# Designing an antibody Fv against a YcgL domain protein

The target is the bacterial YcgL domain-containing protein BW247_15695.

Target sequence: MKCFVYRSERRADTYLYLPRADDFSTVPEALMRVFGKASLALEFELTPARKLAQAEPRQVMESLREQGFYLQMPPANETLI

Starting heavy (HC) and light (LC) variable domains, each numbered sequentially: VH: QVQLQESGAEVMKPGASVKISCKATGYTIADFEMEWVKQRPGHGLEWIGEIDVSRGYIYYNEKFKGKATFTADTSSNTAYMQLSSLTSEDSAVYYCARLHQGLGYWGQGTTLTVSS VL: DIELTQSPATLSVTPGDSVSLSCRASQSVEFLLHWYQQKSHESPRLLIKYVDMLDSGIPSRFSGSGSGTDFTLSINSVETEDFGMYFCQQGYSYPWTFGGGTKLEIK

Modelled complex:
């Protein structure tokens, strides 16, 4: 499936993945207020075999199909165990 | 289609250990984080922690460090939580839940009763 | 830890009433606030994610609003199947936390 990745101008290391370019209509309003201005960072073909740095491709694909977006944020906090 | 099936209710003595299973069907547990939640009457819902099988990360709520241990078996598509050194405070319903921008799928709950 | 304080603890209403349930966070959780319903002897059910996005299959009489520290779950014209417990949950900072719940009961 085609995937369009947008960088948040307001939040470091925060990205929105969309199935259609510039179509933010499926993204929650509260999220968009925090995310702010979006700039296209990457466009690619997403497959189950595609390696992503901070996401599972099948999880992203399910989110895009079912919700119309996928939000990638930096880890909130890691606790060493 | 997505379903989380937990192991059955347990009655245990203080000081014992118990291992609760959470078998997933309709998806692969490596693809999504799994959360564990405790519920006692009058105490609401408490988040125990999270396991990310694909990245190999486990995050415990500090309150449950040393109490809870998460493991997973990808060949059986099953997540596990072990509770050690049981006390009456551990008597509760325990849930597993799949994280997907919210907790949309929950196990049916495992009731643990710890009594002498 | 981020505390979520839900109010009121109990809300007694007649079917057909419209109600609002409050969730207040001890510090900002931005938009990472979700709502769950739990009926007696059942697992929690996701209602609303990210403040205002209804989960699939949730009736449109449910809605969410708010931001930062103050959030509201609204039910327009309560139906008999809506009675039960309602919890908010933040996914902003570990440890994840839930509110203490609001019980919606028949008057």

All structures and effects on binding described here are computed estimates, untested by experiment.

## CDR-H2, CDR-H3 and CDR-L3

How does a candidate with HC I58T + HC H100Q fare against the starting design? It is predicted to fare worse. The mutations make a CDR-H2 side chain smaller and more polar and replace a CDR-H3 ring with an amide. Neither design settles reliably on the target, so contacts cannot explain the difference.

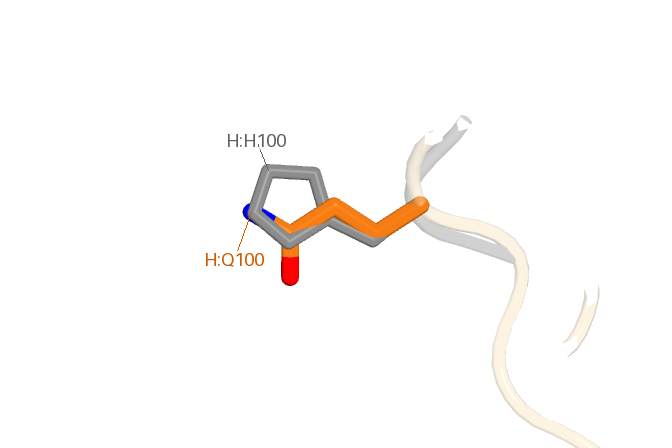
HC H100Q, with the old binder laid onto the new pose, the old side chain gray and the new one orange; target residues would be blue, but none is close enough to draw. Each close-up shows one of several predicted models, with close polar atoms joined by dashes; only those that persist from model to model count as bonds in the text.

Does HC R55K + HC H100Q favor binding or disfavor it? The prediction disfavors it. Lysine keeps the positive charge in CDR-H2, but the placement on the target remains uncertain. Both candidates share H100Q, though neither tests it alone, and we keep the starting design.

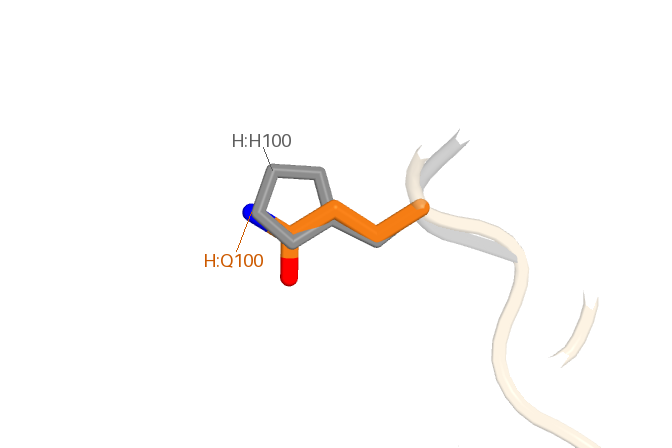
HC H100Q, with the old binder laid onto the new pose and no target residue near enough to draw.

Does the binder bind better with HC Q101N + LC Y92E? Yes, it is predicted to, and a defined interface appears. HC Asn101 in CDR-H3, one methylene shorter than glutamine, hydrogen-bonds to the target's helical residues Ser63 and Gln67 and rests against the latter. LC Glu92 in CDR-L3 forms a salt bridge with Arg11 in a target loop. Either mutation could be what settles the complex, and both go into the best design so far.

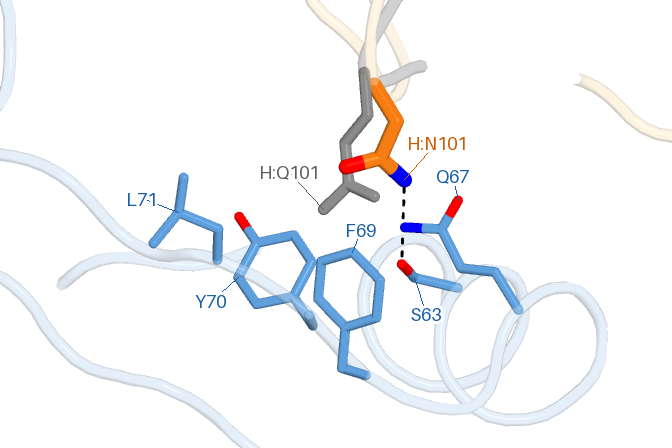
HC Q101N beside target Ser63, Gln67, Phe69, Tyr70 and Leu71.

## The aromatic side chains

Is binding increased, decreased or unchanged by HC F32I + LC F31L? It is greatly decreased in the prediction. Before the mutations, HC Phe32 in CDR-H1 lies against target Gln59 and Glu62, while LC Phe31 in CDR-L1 covers target Arg11, Ala30, Leu31, Val34 and Leu71. Afterward, the binder has no dependable placement. Both replacements are hydrophobic, so the likely loss is the size and flat face of one or both rings.

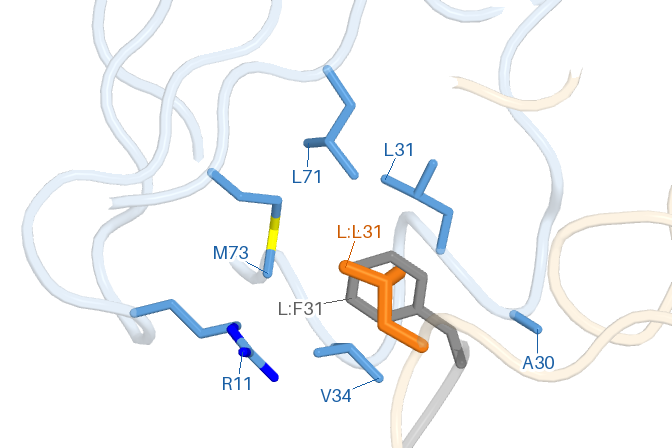
LC F31L among target Arg11, Ala30, Leu31, Val34, Leu71 and Met73.

Is a candidate with HC N101S + LC Y94D likely to gain or lose affinity? It is expected to lose a great deal. HC Asn101 had bonded to target Ser63 and Gln67, and LC Tyr94 in CDR-L3 had leaned on target Ala76; now the whole arrangement is uncertain. Serine may be too short to bridge the helix residues, and aspartate offers a charge where a nonpolar contact used to be. We keep neither.

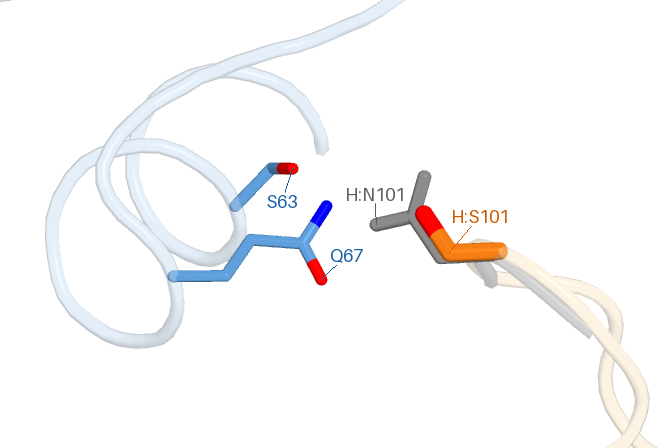
HC N101S near target Ser63 and Gln67, with the candidate laid onto the earlier design's pose.

Is HC D52Y + HC Y57K a neutral change for binding? No, it is predicted to be beneficial. In CDR-H2, HC Asp52 had no lasting contact, whereas tyrosine lies against target Glu56 and hydrogen-bonds to Gln59. HC Tyr57 had rested on target Glu78, and lysine forms a salt bridge with it. Nearby, HC Arg55 gains a salt bridge to target Glu56, a hydrogen bond to the Ala53 backbone and contact with Gln54. A more positive loop plausibly suits these acidic neighbors, and we carry both mutations forward.

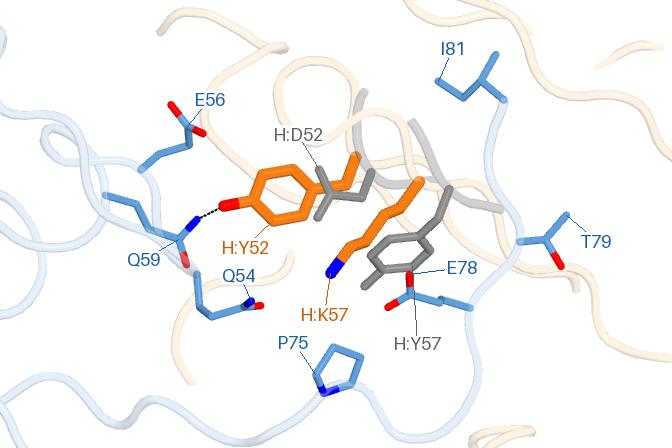
HC Y57K and HC D52Y with target Gln54, Glu56, Gln59, Pro75, Glu78, Thr79 and Ile81.

## The light-chain loops and their edges

How does HC I51L + LC E92R compare with the best design so far? It fares about equally in the prediction. HC position 51 in CDR-H2 makes no sustained contact with either side chain. LC Arg92 replaces the salt bridge to target Arg11 with a nearby like charge, and LC Tyr50 loses contact with target Leu71. We might expect a penalty, so the contacts do not explain the tie, which suggests that this salt bridge is dispensable here. The best design so far stays unchanged.

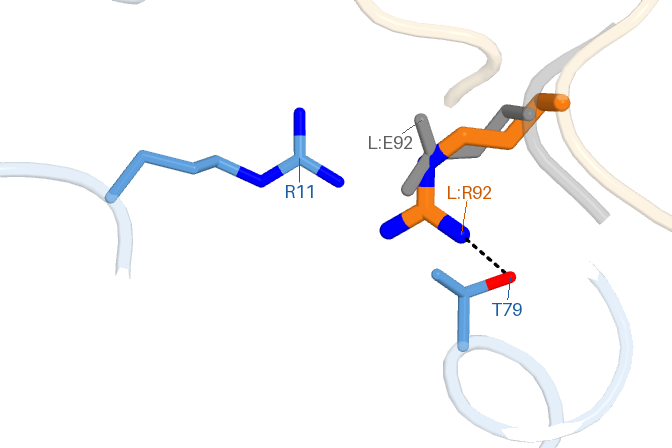
LC E92R with target Arg11 and Thr79.

Does LC V29D + LC D52M help binding or hinder it? It helps, according to the model. LC Val29 in CDR-L1 had no stable contact, while LC Asp29 hydrogen-bonds through its backbone to target Arg11. In CDR-L2, LC Asp52 had bonded to the backbone of target Glu29 and Ala30, but at the price of sitting near Glu29's negative charge. Methionine removes that charge and nestles against target Pro28, Glu29 and Ala30.

LC Phe31 also gains contact with target Arg11 and Met73. In exchange, LC Glu30 loses its Arg11 salt bridge and Val34 contact, and HC Asp31 leaves target Arg58. Relief of repulsion and added nonpolar contact may outweigh those losses, and both mutations are kept.

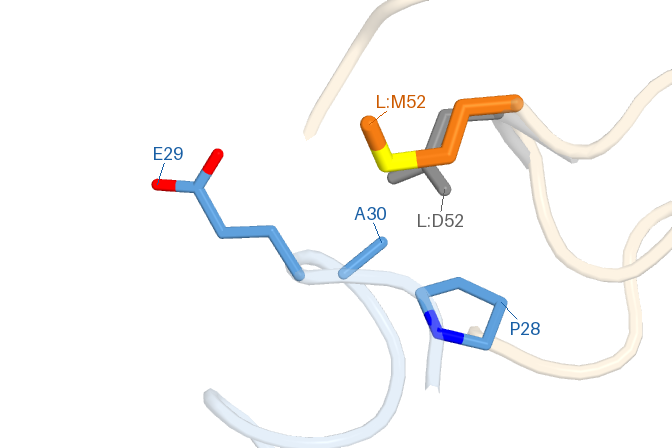
LC D52M against target Pro28, Glu29 and Ala30.

## CDR-H3 position 101 and the surrounding loops

Does the binder hold the target more tightly with HC R55K + HC N101L? No, predicted binding is far worse. HC Arg55 had bonded to the target's Ala53 backbone and touched Gln54. Lysine instead bonds to the Leu52 and Ala55 backbone and forms a salt bridge with Glu56, which hardly looks harmful. HC Leu101 touches target Gln67 and Phe69, but its side chain cannot make asparagine's hydrogen bonds, and HC His100 loses its packing against target Gln59. The CDR-H3 losses are the likelier cause, although the pair does not separate the effects.

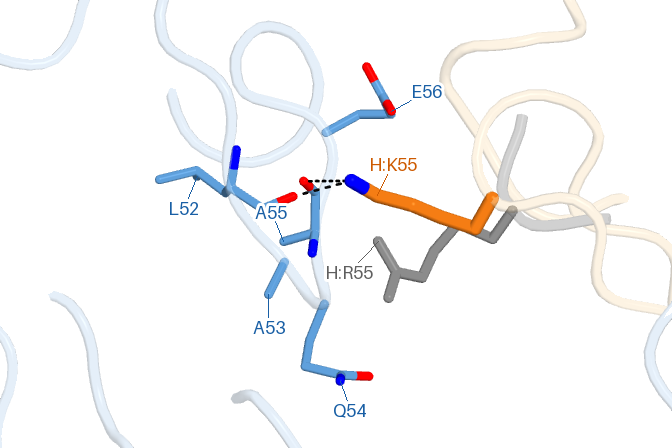
HC R55K beside target Leu52, Ala53, Gln54, Ala55 and Glu56.

Would we class binding with HC N101Q + LC D29V as increased, decreased or unchanged? It is sharply decreased in the model. Both mutations restore starting residues. HC Gln101 still bonds to target Gln67 but reaches the Leu71 backbone instead of Ser63. LC Val29 loses the backbone bond to target Arg11, LC Phe31 lets go of Arg11 and Met73, and LC Tyr50 leaves Pro28. Some contacts are gained, including LC Glu30's salt bridge with target Arg11, but they apparently fail to compensate.

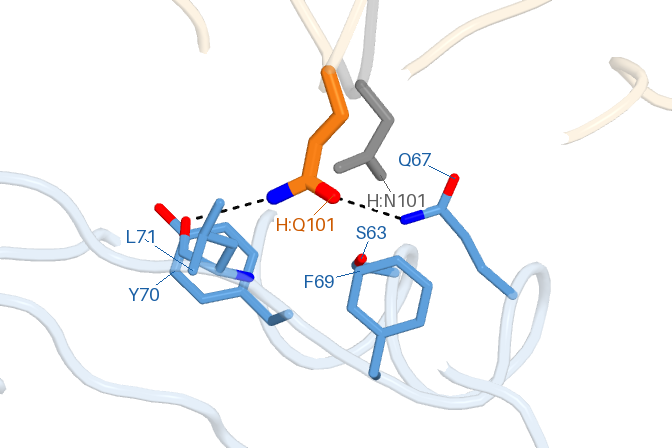
HC N101Q with target Ser63, Gln67, Phe69, Tyr70 and Leu71.

Should affinity rise or fall with HC F32Y + HC N101Q? It is expected to fall. HC Tyr32 keeps the ring contact with target Gln59 and trades packing against Glu62 for a hydrogen bond. HC Gln101 touches target Gln67 and Tyr70 and again bonds to the Leu71 backbone, giving up the bonds to Ser63 and Gln67. HC Tyr59 also loses target Glu78.

Serine, leucine and glutamine at HC position 101 have now all appeared in rejected candidates. Each came with another mutation, but together they suggest that this site needs an amide of asparagine's length.

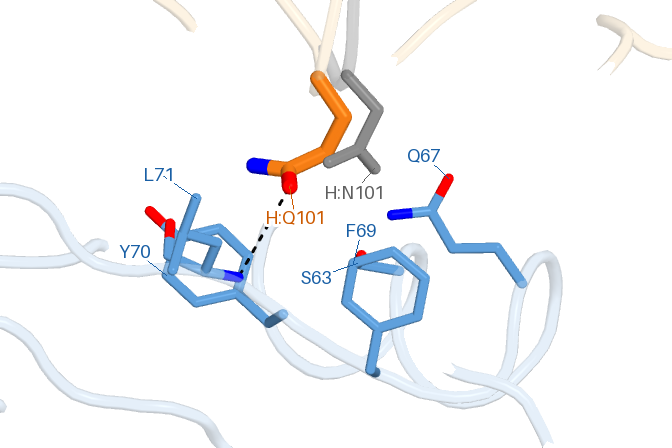
HC N101Q near target Ser63, Gln67, Phe69, Tyr70 and Leu71.

## The heavy-chain rim and the light-chain face

Is HC I58P + LC Y50R neutral for binding? No, it is predicted to be highly detrimental. HC Ile58 only grazes target Glu78 and Ile81, whereas LC Tyr50 in CDR-L2 sits against target Pro28, Leu31 and Phe69. With the mutations, no reliable complex emerges. Arginine is probably a poor match for that hydrophobic patch, and proline may also distort CDR-H2.

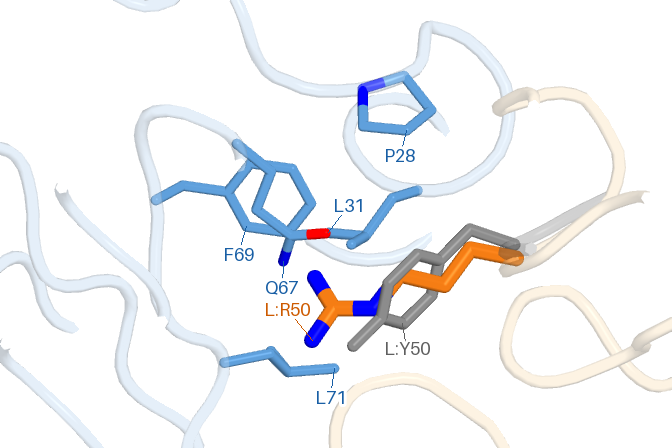
LC Y50R near target Pro28, Leu31, Gln67, Phe69 and Leu71, with the candidate laid onto the earlier design's pose.

How does HC E33K + HC I58T fare against the best design so far? It is predicted to fare better. HC Glu33 in CDR-H1 had bonded to target Gln59, and HC Ile58 had brushed Glu78 and Ile81, yet neither replacement makes a persistent contact. Around them, HC Tyr52 shifts its hydrogen bond from target Gln59 to Glu56, and the HC Leu99 backbone takes up Gln59. HC Asp31 loses its backbone bond to Gln59 but touches target Arg58, and HC Phe32 leaves Glu62.

These exchanges do not clearly explain the gain, though a more positive heavy chain may suit the acidic target residues it faces. Both mutations are carried forward.

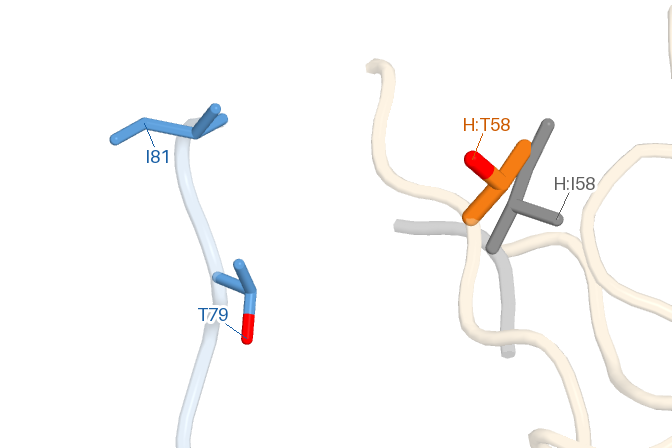
HC I58T with target Thr79 and Ile81.

Does LC D29N + LC L32I work for binding or against it? The prediction goes strongly against it. By now, LC Asp29 has a salt bridge with target Arg10 as well as its backbone bond to Arg11. Asparagine, similar in shape but uncharged, loses both and only skims target Arg11 and Val34. Also in CDR-L1, LC Leu32 had touched target Leu71 and Met73, while isoleucine keeps only Met73. Taken with the valine result, this suggests that LC position 29 benefits from a negative charge, though the altered branching at position 32 may share the cost.

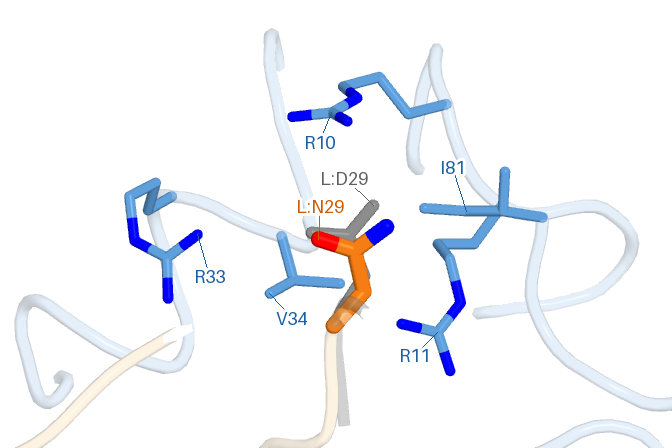
LC D29N with target Arg10, Arg11, Arg33, Val34 and Ile81.

Is binding better with HC H100Q + LC F31L? No, it is modeled as worse. HC His100 had bonded to target Gln59 and Glu66 while lying against Gln59, Glu62 and Ser63; glutamine keeps only the Gln59 bond. LC Phe31 had covered target Arg11, Leu31, Val34, Leu71 and Met73, but leucine holds none of them steadily. HC Leu99 and HC Asn101 lose their hydrogen bonds too. New contacts, such as HC Thr58 with target Ile81 and HC Tyr59 with Asn77, apparently cannot make up for the missing rings.

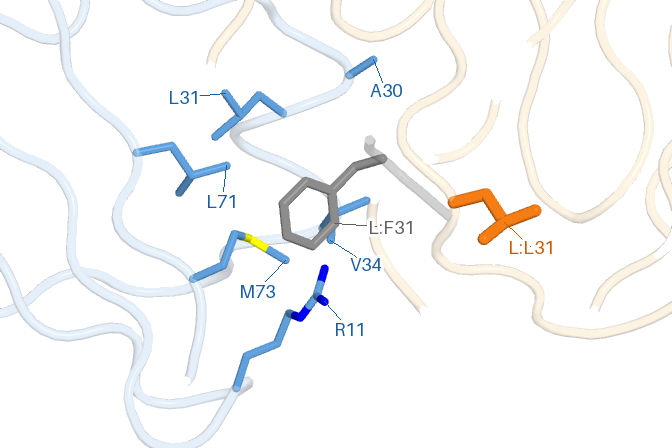
LC F31L with target Arg11, Ala30, Leu31, Val34, Leu71 and Met73.

## What this target wants

The best design overall carries HC E33K + D52Y + Y57K + I58T + Q101N and LC V29D + D52M + Y92E. It is predicted to bind far better than the start, with a confidently modeled interface.

Final sequences: VH: QVQLQESGAEVMKPGASVKISCKATGYTIADFKMEWVKQRPGHGLEWIGEIYVSRGKTYYNEKFKGKATFTADTSSNTAYMQLSSLTSEDSAVYYCARLHNGLGYWGQGTTLTVSS VL: DIELTQSPATLSVTPGDSVSLSCRASQSDEFLLHWYQQKSHESPRLLIKYVMMLDSGIPSRFSGSGSGTDFTLSINSVETEDFGMYFCQQGESYPWTFGGGTKLEIK

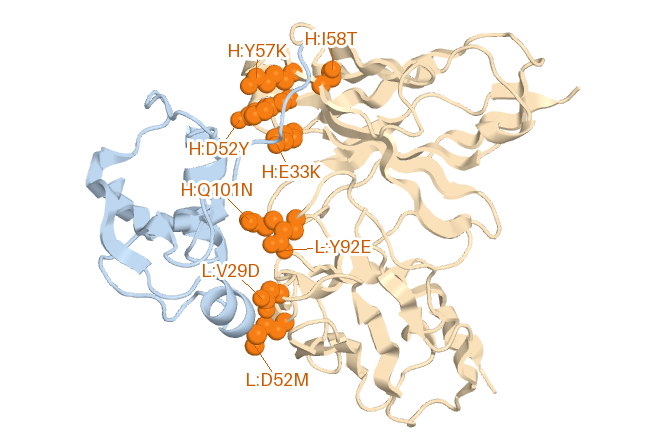
The whole final complex, with the target pale blue, the binder pale orange and side chains that differ from the start as orange spheres.

Because mutations always came in pairs, preferences at single positions are inferences. On the light chain, the predictions favor aromatic and nonpolar side chains over the target's hydrophobic surface: LC Phe31 and Leu32 around target Leu71 and Met73, LC Tyr50 against Pro28, Leu31 and Phe69, and LC Met52 against Pro28 and Ala30. At the edge, they favor an acidic LC Asp29 beside target Arg10 and Arg11, while the salt bridge from LC Glu92 seems less important.

On the heavy chain, they favor the ring of HC His100 and the short amide of HC Asn101 along the target helix from Gln59 to Gln67, supported by HC Phe32. HC Tyr52 and a positive side chain at HC position 55 meet target Glu56. HC Lys33, Lys57 and Thr58 have no steady contacts in the final model, so any benefit may be indirect.

The predictions discourage replacing the contacting rings with smaller side chains, changing the length or polarity of HC Asn101, and removing the charge of LC Asp29. They also weigh against putting a charge on the hydrophobic patch or an acid beside target Glu29.